Designing a nanobody against precorrin-2 dehydrogenase

The target is precorrin-2 dehydrogenase from Staphylococcus, possibly just one domain of it. The site is a largely polar surface of helices and adjoining loops, and the binder is a 114-residue nanobody. All structures and outcomes here are computed predictions, untested by experiment.

Target sequence: MIPLMFDISDKQVVVIGGGKVAERRVQTLAQYTKHILVISPTLTDVLQKLFENSVIKWCKREFQVADVQTASLIIVATNDSATNKQVLEAKPHHALVNYAEDVTAGDIAFPSILQRGKLTLSVSTQGASPRTHFSNTTRIS

Starting binder: QVQLVESGGGLVQAGGSLRLSCAASGSTSNIFSMGWYRQAPGKQRELVAAISSIGNINYADSVKGRFTLSRDNAKNTVYLQMNSLKPEDTAVYYCNVTSPRVYWGQGTQVTVSS

Co-folded model of the target and the binder:
């Protein structure tokens, strides 16, 4: 994978899932776009507050194939193989997919990000342990 | 952890104005939203206004056109300008910050007399 800066400010983002994995992805994405739709029957407490504060939109139900049709970026924050297959088959050709539990299965990956003023640092370990990944990045600041 | 300092509440006549302030300090590098909720006696706490980290603002329908939320990013401070106040606006107003956990201020009383 090549590291890129991707401007999502005007892109529709669809997040499938409402657990802790979805929460981490949304917290990163919400700093770069207001166009986040989360599709899940339930949300974590943090995601619920973000919905109440209109940081995200929430569709309170299970995922349906039509949900990805307007997406430019799709975050699959579940580890359900049936959902993964449905997204791959149904997504628009131009839409990019991240499978949060298996970064090698999708089109894009989320590195660890450290920001200091206008400086952005990103670190990726190609799917190594998230704890090791975050430990290394937190020592830079 | 985040500390919130609220100010600006008080007693005001109907049709008057107040300005609330909430300053966030501590672990503030990852603020995702800041805003205000209110709670009248015997009622549920309800959203008044919130601003996202990228500046998107949401208002409750009951305050649109009367209240204005603004943020000073350098100070991690939000201000709620409350104009054309009504007795129905009487409540304890709570600052709310998500960073990344949810934090609440101690509350400030706003009382609007008729």
């Amino acid at each position: 994978m090549i590291p890129l800066m991707f401007d999502i400010s005007d892109k529709q983002v669809v997040v499938i899932g409402g657990g802790k994995v979805a929460e981490r992805r949304v917290q990163t994405l919400a700093q770069y776009t207001k166009h986040i739709l989360v599709i899940s029957p339930t949300l974590t407490d943090v995601l619920q507050k973000l919905f109440e504060n209109s940081v995200i939109k929430w569709c309170k139900r299970e995922f349906q194939v039509a949900d990805v049709q307007t997406a430019s970026l799709i975050i699959v924050a579940t580890n359900d193989s049936a959902t993964n297959k449905q997204v791959l088959e149904a997504k628009p050709h131009h839409a990019l997919v991240n499978y949060a539990e298996d970064v090698t299965a999708g089109d894009i990956a989320f590195p660890s990000i450290l920001q200091r003023g206008k400086l952005t640092l990103s670190v990726s370990t190609q799917g190594a342990s998230p704890r090791t990944h975050f430990s290394n990045t937190t020592r830079i600041s | 952890q985040v500390q919130l300092v609220e100010s600006g509440g008080g007693l005001v006549q109907a049709g008057g104005s107040l300005r609330l302030s909430c300053a966030a300090s501590g672990s503030t590098s990852n603020i995702f939203s800041m805003g205000w909720y209110r709670q009248a006696p015997g009622k549920q706490r309800e959203l008044v206004a919130a601003i996202s980290s990228i500046g998107n603002i949401n208002y409750a329908d009951s305050v649109k056109g009367r209240f204005t939320l603004s943020r000073d990013n350098a100070k991690n401070t939000v201000y709620l300008q409350m104009n054309s106040l009504k007795p129905e606006d009487t409540a304890v107003y709570y600052c709310n910050v998500t960073s990344p956990r949810v934090y609440w201020g101690q509350g400030t009383q706003v009382t609007v007399s008729s």

Numbering is sequential along each chain and follows no antibody scheme. Mutations are always in the binder, and each candidate is built on and compared with the best design so far.

1. Q: True or false: Asn58Glu strengthens predicted binding. A: False; predicted binding gets weaker. Asn58, in CDR2, lies against the target's Ser54 and hydrogen-bonds to it. Glutamate is longer, charged and unable to donate a hydrogen bond, which may spoil that fit. The candidate has no reliable pose, so its new contacts are unknown.

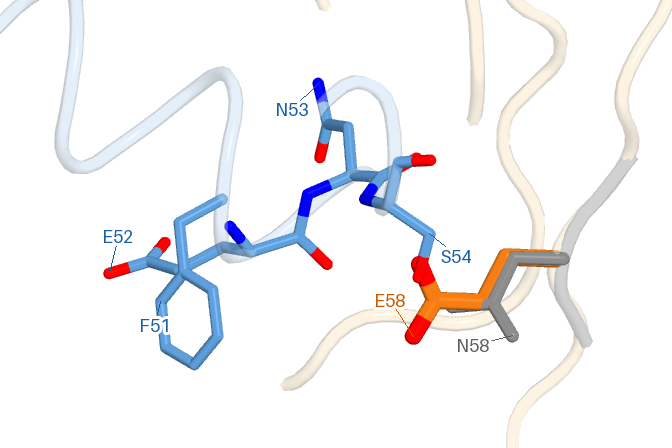
Asn58Glu overlaid on the earlier pose near target Glu52 to Ser54, with the old side chain gray, the new one orange and target residues blue. In every panel, a dashed line is a polar contact in that particular model; only those that persist from model to model count as bonds in the text.

2. Q: Do Ser33Met, Asn58Gln, Pro100Ser and Val102Ile together improve binding? A: No, predicted binding declines. Ser33 in CDR1 hydrogen-bonds to the target's Asn53, a bond that methionine is poorly suited to replace. In CDR3, Pro100 grazes the target and Val102 meets its Lys49. No dependable pose emerges, and no one mutation can be blamed.

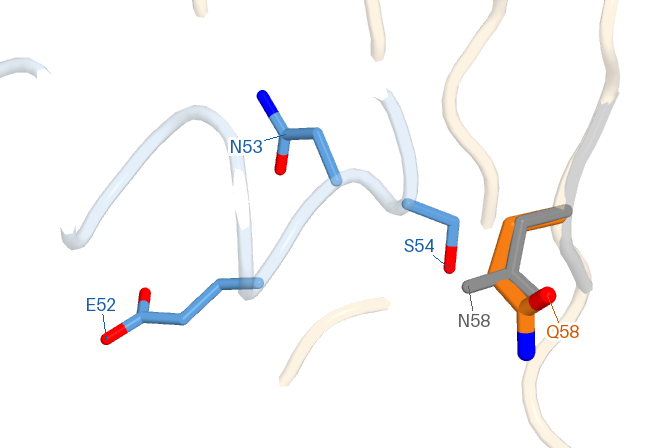
Asn58Gln overlaid on the earlier pose near target Glu52, Asn53 and Ser54.

3. Q: Could you tell me whether Ser33Leu with Asn58Thr improves affinity? A: No, predicted affinity drops. Leucine lacks the hydroxyl that serine offers the target's Asn53, and threonine has less reach than asparagine toward its Ser54. Either could matter, but the placement is too uncertain to say.

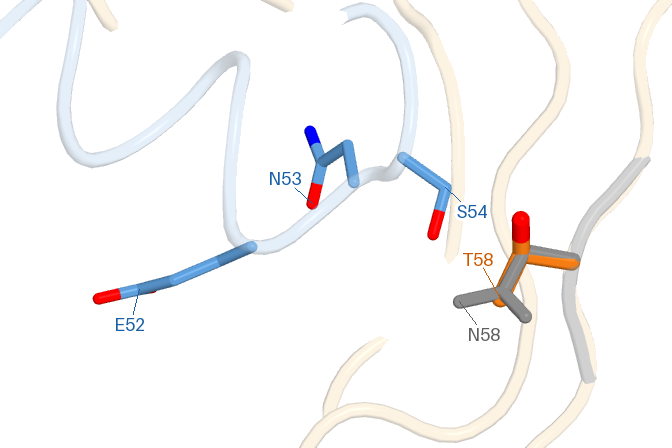
Asn58Thr overlaid on the earlier pose near target Glu52, Asn53 and Ser54.

4. Q: Which way does binding move with Ser33Tyr, Asn58Leu, Asn96Thr and Pro100Val? A: Downward, by prediction, with no trustworthy pose. Ser33 and CDR3's Asn96 both hydrogen-bond to the target's Asn53, and Asn58 to its Ser54. Altering all three together plausibly disrupts this polar cluster.

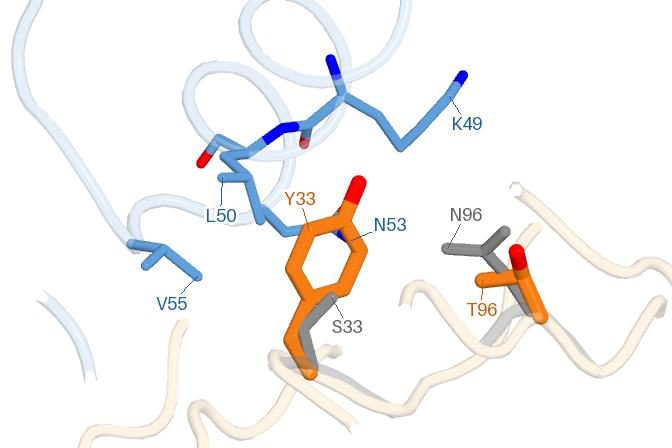
Ser33Tyr and Asn96Thr overlaid on the earlier pose near target Lys49, Leu50 and Asn53.

5. Q: What does Ile54Arg do to the strength of the complex? A: It is predicted to weaken it. Ile54, in CDR2, rests against the target's Gln31, Thr33 and Lys34. A long, positive side chain may fit poorly beside that lysine, although no firm pose confirms this.

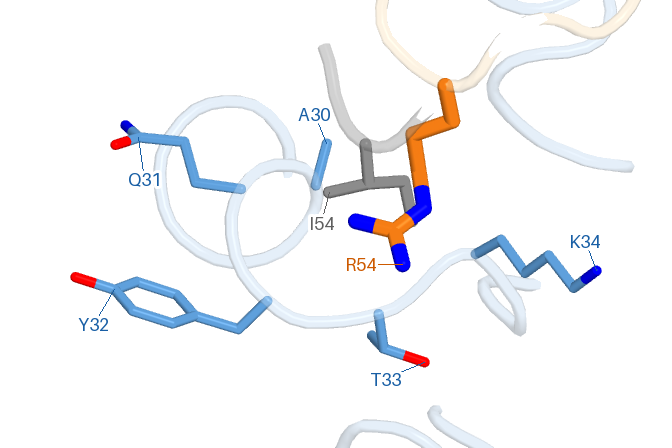
Ile54Arg near target Gln31, Thr33 and Lys34.

6. Q: Is Ile54Glu bad news for binding? A: Yes, the prediction is bad news, again without a settled pose. Glutamate might have paired with the target's Lys34, yet both charges fare worse than isoleucine. This suggests that the position needs nonpolar contact with the carbon portions of the target's side chains.

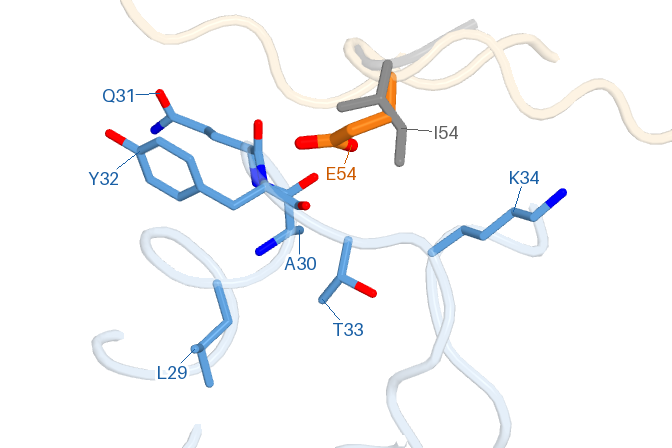
Ile54Glu overlaid on the earlier pose near target Gln31, Thr33 and Lys34.

7. Q: True or false: Asn58Gly strengthens predicted binding. A: False; predicted binding weakens, and the placement is uncertain. Glycine removes the side chain that meets the target's Ser54. Since both lengthening and deleting it hurt, asparagine's particular size and amide group seem to matter.

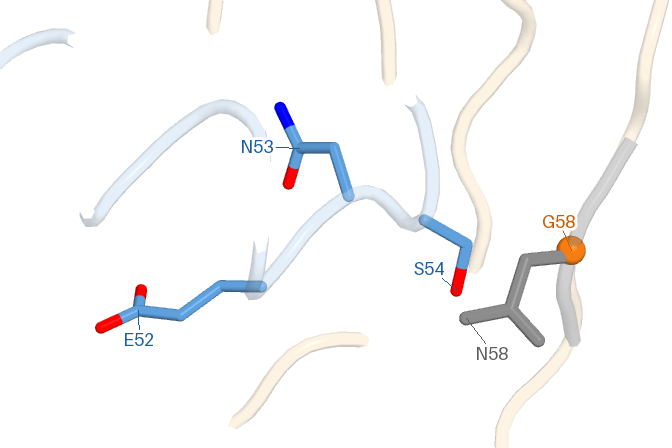
Asn58Gly overlaid on the earlier pose near target Glu52, Asn53 and Ser54.

8. Q: Compared with the best design so far, does Ser33Gly with Asn58Asp bind better? A: No, predicted binding declines, with no reliable pose. Glycine gives up the hydroxyl facing the target's Asn53. Aspartate keeps asparagine's shape but loses its donor and puts negative charge near the target's Glu52. Either change could be responsible.

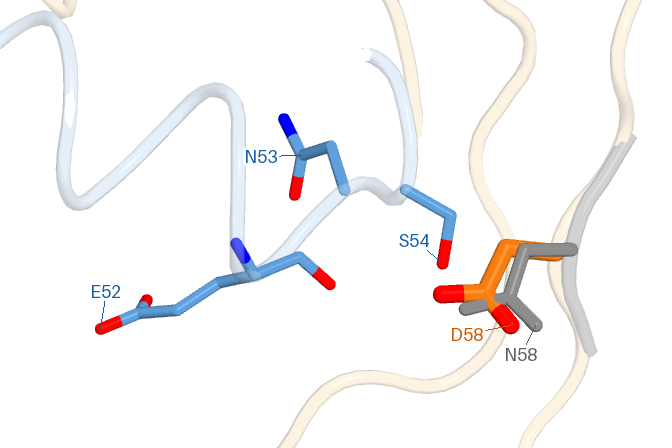
Asn58Asp overlaid on the earlier pose near target Glu52, Asn53 and Ser54.

9. Q: Would Phe32Leu, Pro100Glu, Arg101Lys and Val102Ala improve affinity? A: No, predicted affinity is about steady, but the binder sits differently. CDR1 position 32 leaves the target's Gln27 and Gln31 for its Leu37 and Cys59. In CDR3, Glu100 and Ala102 make backbone hydrogen bonds with the target's Arg61 and Gln64, respectively, while Lys101 only brushes them. This says little about the original site, and the mutations are not kept.

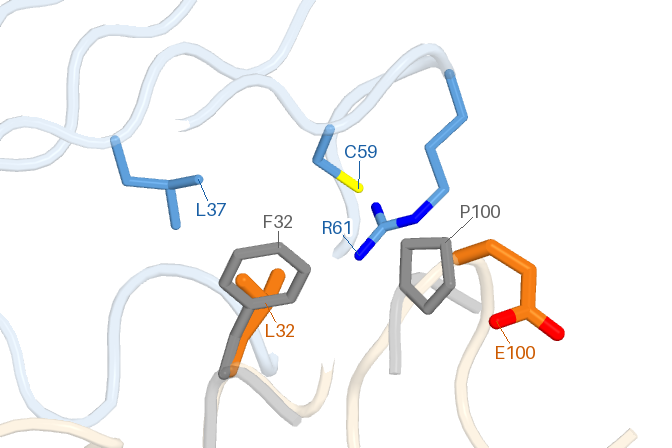
Phe32Leu and Pro100Glu near target Leu37, Cys59 and Arg61, with the old binder overlaid on the new pose.

10. Q: Which direction does binding move with Val102Thr? A: Downward, in the prediction. Val102 lies against the target's Lys49, whose long carbon chain can serve as a nonpolar surface. Threonine swaps a methyl for a hydroxyl and probably suits that surface less well, though no dependable pose shows it.

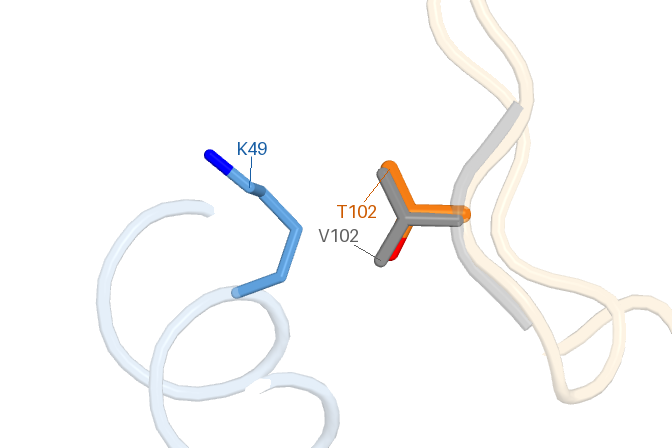
Val102Thr overlaid on the earlier pose near target Lys49.

11. Q: What does Ser52Lys do to the complex? A: It weakens the modelled complex, leaving the pose unresolved. Ser52, in CDR2, makes only glancing contact with the target's Val55. Light contact need not mean spare room, and a long, charged lysine may crowd this spot.

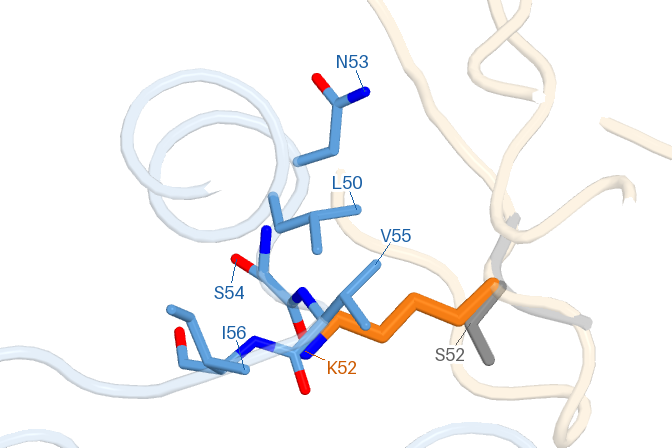
Ser52Lys overlaid on the earlier pose near target Asn53, Ser54 and Val55.

12. Q: Are Ser33Tyr, Ser53Leu, Asn58Arg and Arg101Lys bad news for binding? A: Yes, predicted binding suffers, and no firm pose appears. The binder's Ser53 (CDR2) only skims the target's Ala30 and Gln31, as Arg101 does its Val46. The bulky replacements at hydrogen-bonding positions 33 and 58 are likelier causes, but neither is isolated.

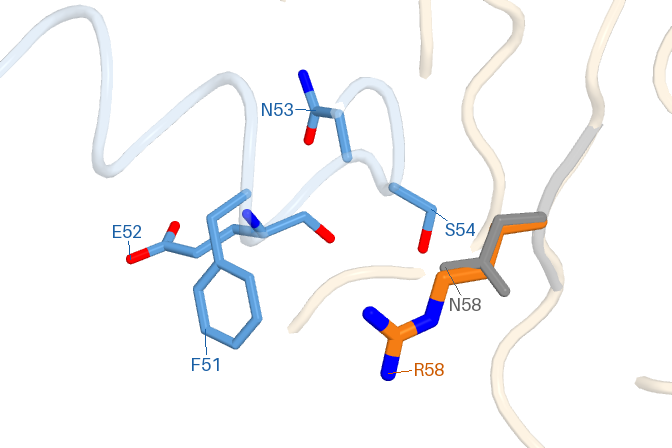
Asn58Arg overlaid on the earlier pose near target Glu52, Asn53 and Ser54.

13. Q: True or false: Asn30Met, Ile54Met, Asn58Phe and Arg101Ile strengthen predicted binding. A: False; it gets weaker, with no credible placement. Asn30 (CDR1) and Arg101 have only marginal contacts, and methionine keeps position 54 nonpolar. Phenylalanine cannot reproduce Asn58's hydrogen bond to the target's Ser54, making it a suspect, though not a proven one.

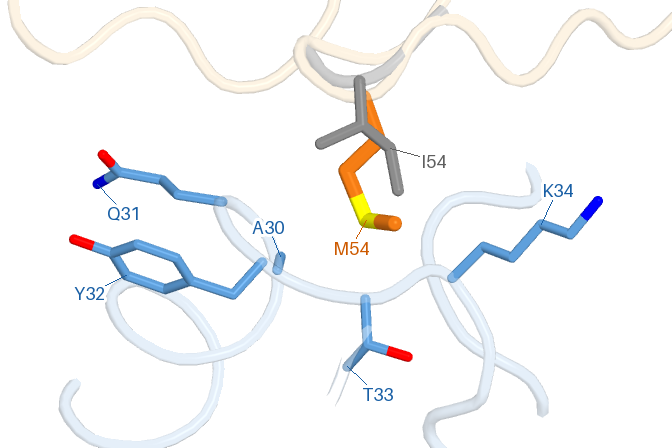
Ile54Met overlaid on the earlier pose near target Gln31, Thr33 and Lys34.

14. Q: Compared with the best design so far, does Thr98Val improve binding? A: Yes, predicted binding improves greatly. Thr98, in CDR3, sits against the target's Leu50 without hydrogen-bonding to the target. Valine keeps the branched shape, replaces the hydroxyl with a methyl, and contacts both Leu50 and Lys49 on the target. The gain plausibly comes from removing a polar group from a greasy contact. Val98 is carried forward.

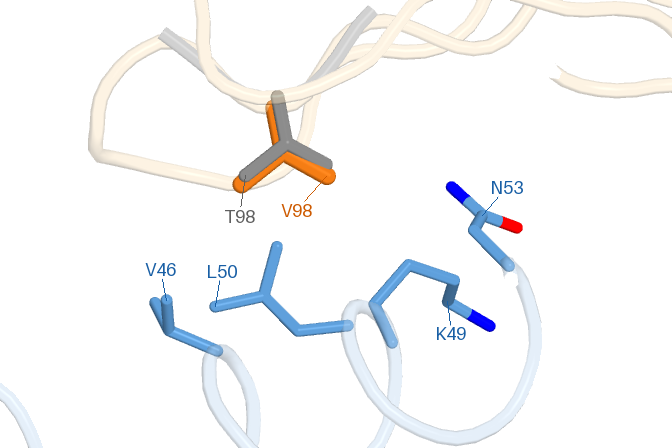
Thr98Val near target Val46, Lys49, Leu50 and Asn53.

15. Q: Could you tell me whether Phe32Leu, Ile54Leu, Asn56Gly and Ser99Ala improve affinity? A: Yes, predicted affinity improves. Where Phe32 met the target's Gln27 and Gln31, Leu32 meets its Gln27 and Leu50, perhaps extending the nonpolar contact made by Val98. Leu54 keeps isoleucine's three partners. Gly56 (CDR2) loses a faint contact with the target's Lys34, and position 99 (CDR3) has no lasting contact before or after. Elsewhere, Asn58 gains a hydrogen bond to the backbone of the target's Glu52, and Pro100 settles against its Gln27. The credit cannot be divided, and all four mutations are kept.

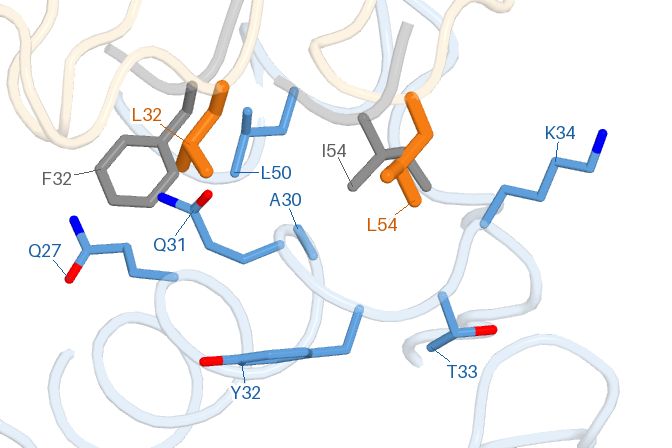
Ile54Leu and Phe32Leu near target Gln27, Gln31, Thr33, Lys34 and Leu50.

16. Q: Which direction does binding move with Asn30Trp and Pro100Asn? A: Upward, by prediction. Tryptophan lays a broad side chain against the target's Gln31, which Asn30 only grazed. Asn100 and its neighbour Ala99 now make backbone hydrogen bonds with the target's Gln27, perhaps because removing proline frees the loop and supplies a backbone NH. Val102 gains contact with the target's Asp45, while Ser33 loses its packing against the target's Asn53 but keeps the hydrogen bond. Both mutations are kept, with their separate effects unknown.

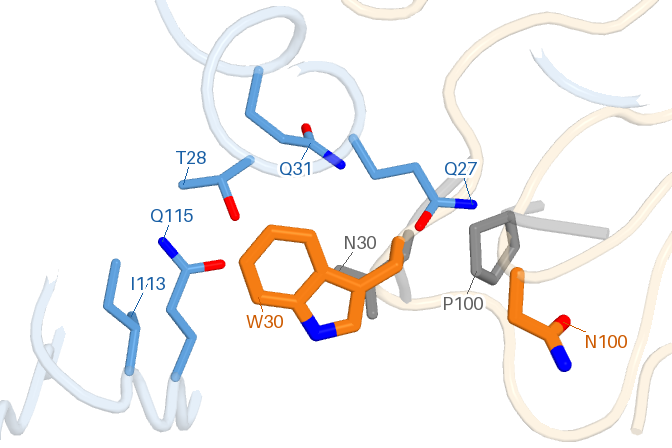
Pro100Asn and Asn30Trp near target Gln27, Thr28 and Gln31.

The best design overall is candidate 16, carrying Asn30Trp, Phe32Leu, Ile54Leu, Asn56Gly, Thr98Val, Ser99Ala and Pro100Asn. It is predicted to bind far better than the starting binder, and its interface is modelled with confidence.

Final binder: QVQLVESGGGLVQAGGSLRLSCAASGSTSWILSMGWYRQAPGKQRELVAAISSLGGINYADSVKGRFTLSRDNAKNTVYLQMNSLKPEDTAVYYCNVVANRVYWGQGTQVTVSS

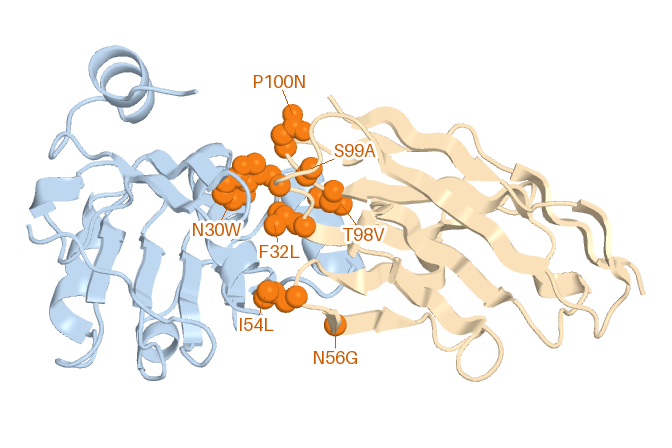
The whole final complex, with the target pale blue, the binder pale orange and side chains that differ from the start as orange spheres.

The predictions favor a polar cluster with nonpolar contacts around it. The target's Asn53 hydrogen-bonds with the binder's Ser33, Asn96 and framework Tyr37, and rests against its Ala50. Binder Asn58 bonds to the target's Glu52 backbone and Ser54. Every candidate altering position 33 or 58 fares worse, although only 58 is tested alone.

The target's Leu50 and Lys49 suit nonpolar partners: valine at binder position 98, the clearest single gain, along with Leu32, Val102 and framework Trp104. Leucine or isoleucine at binder position 54 suits the target's Gln31, Thr33 and Lys34. Trp30 and a proline-free backbone at 99 and 100 are favored as a combination, engaging the target's Gln31 and Gln27. The predictions argue against either charge at binder position 54, lysine at 52, threonine at 98 or 102, and replacing Asn58.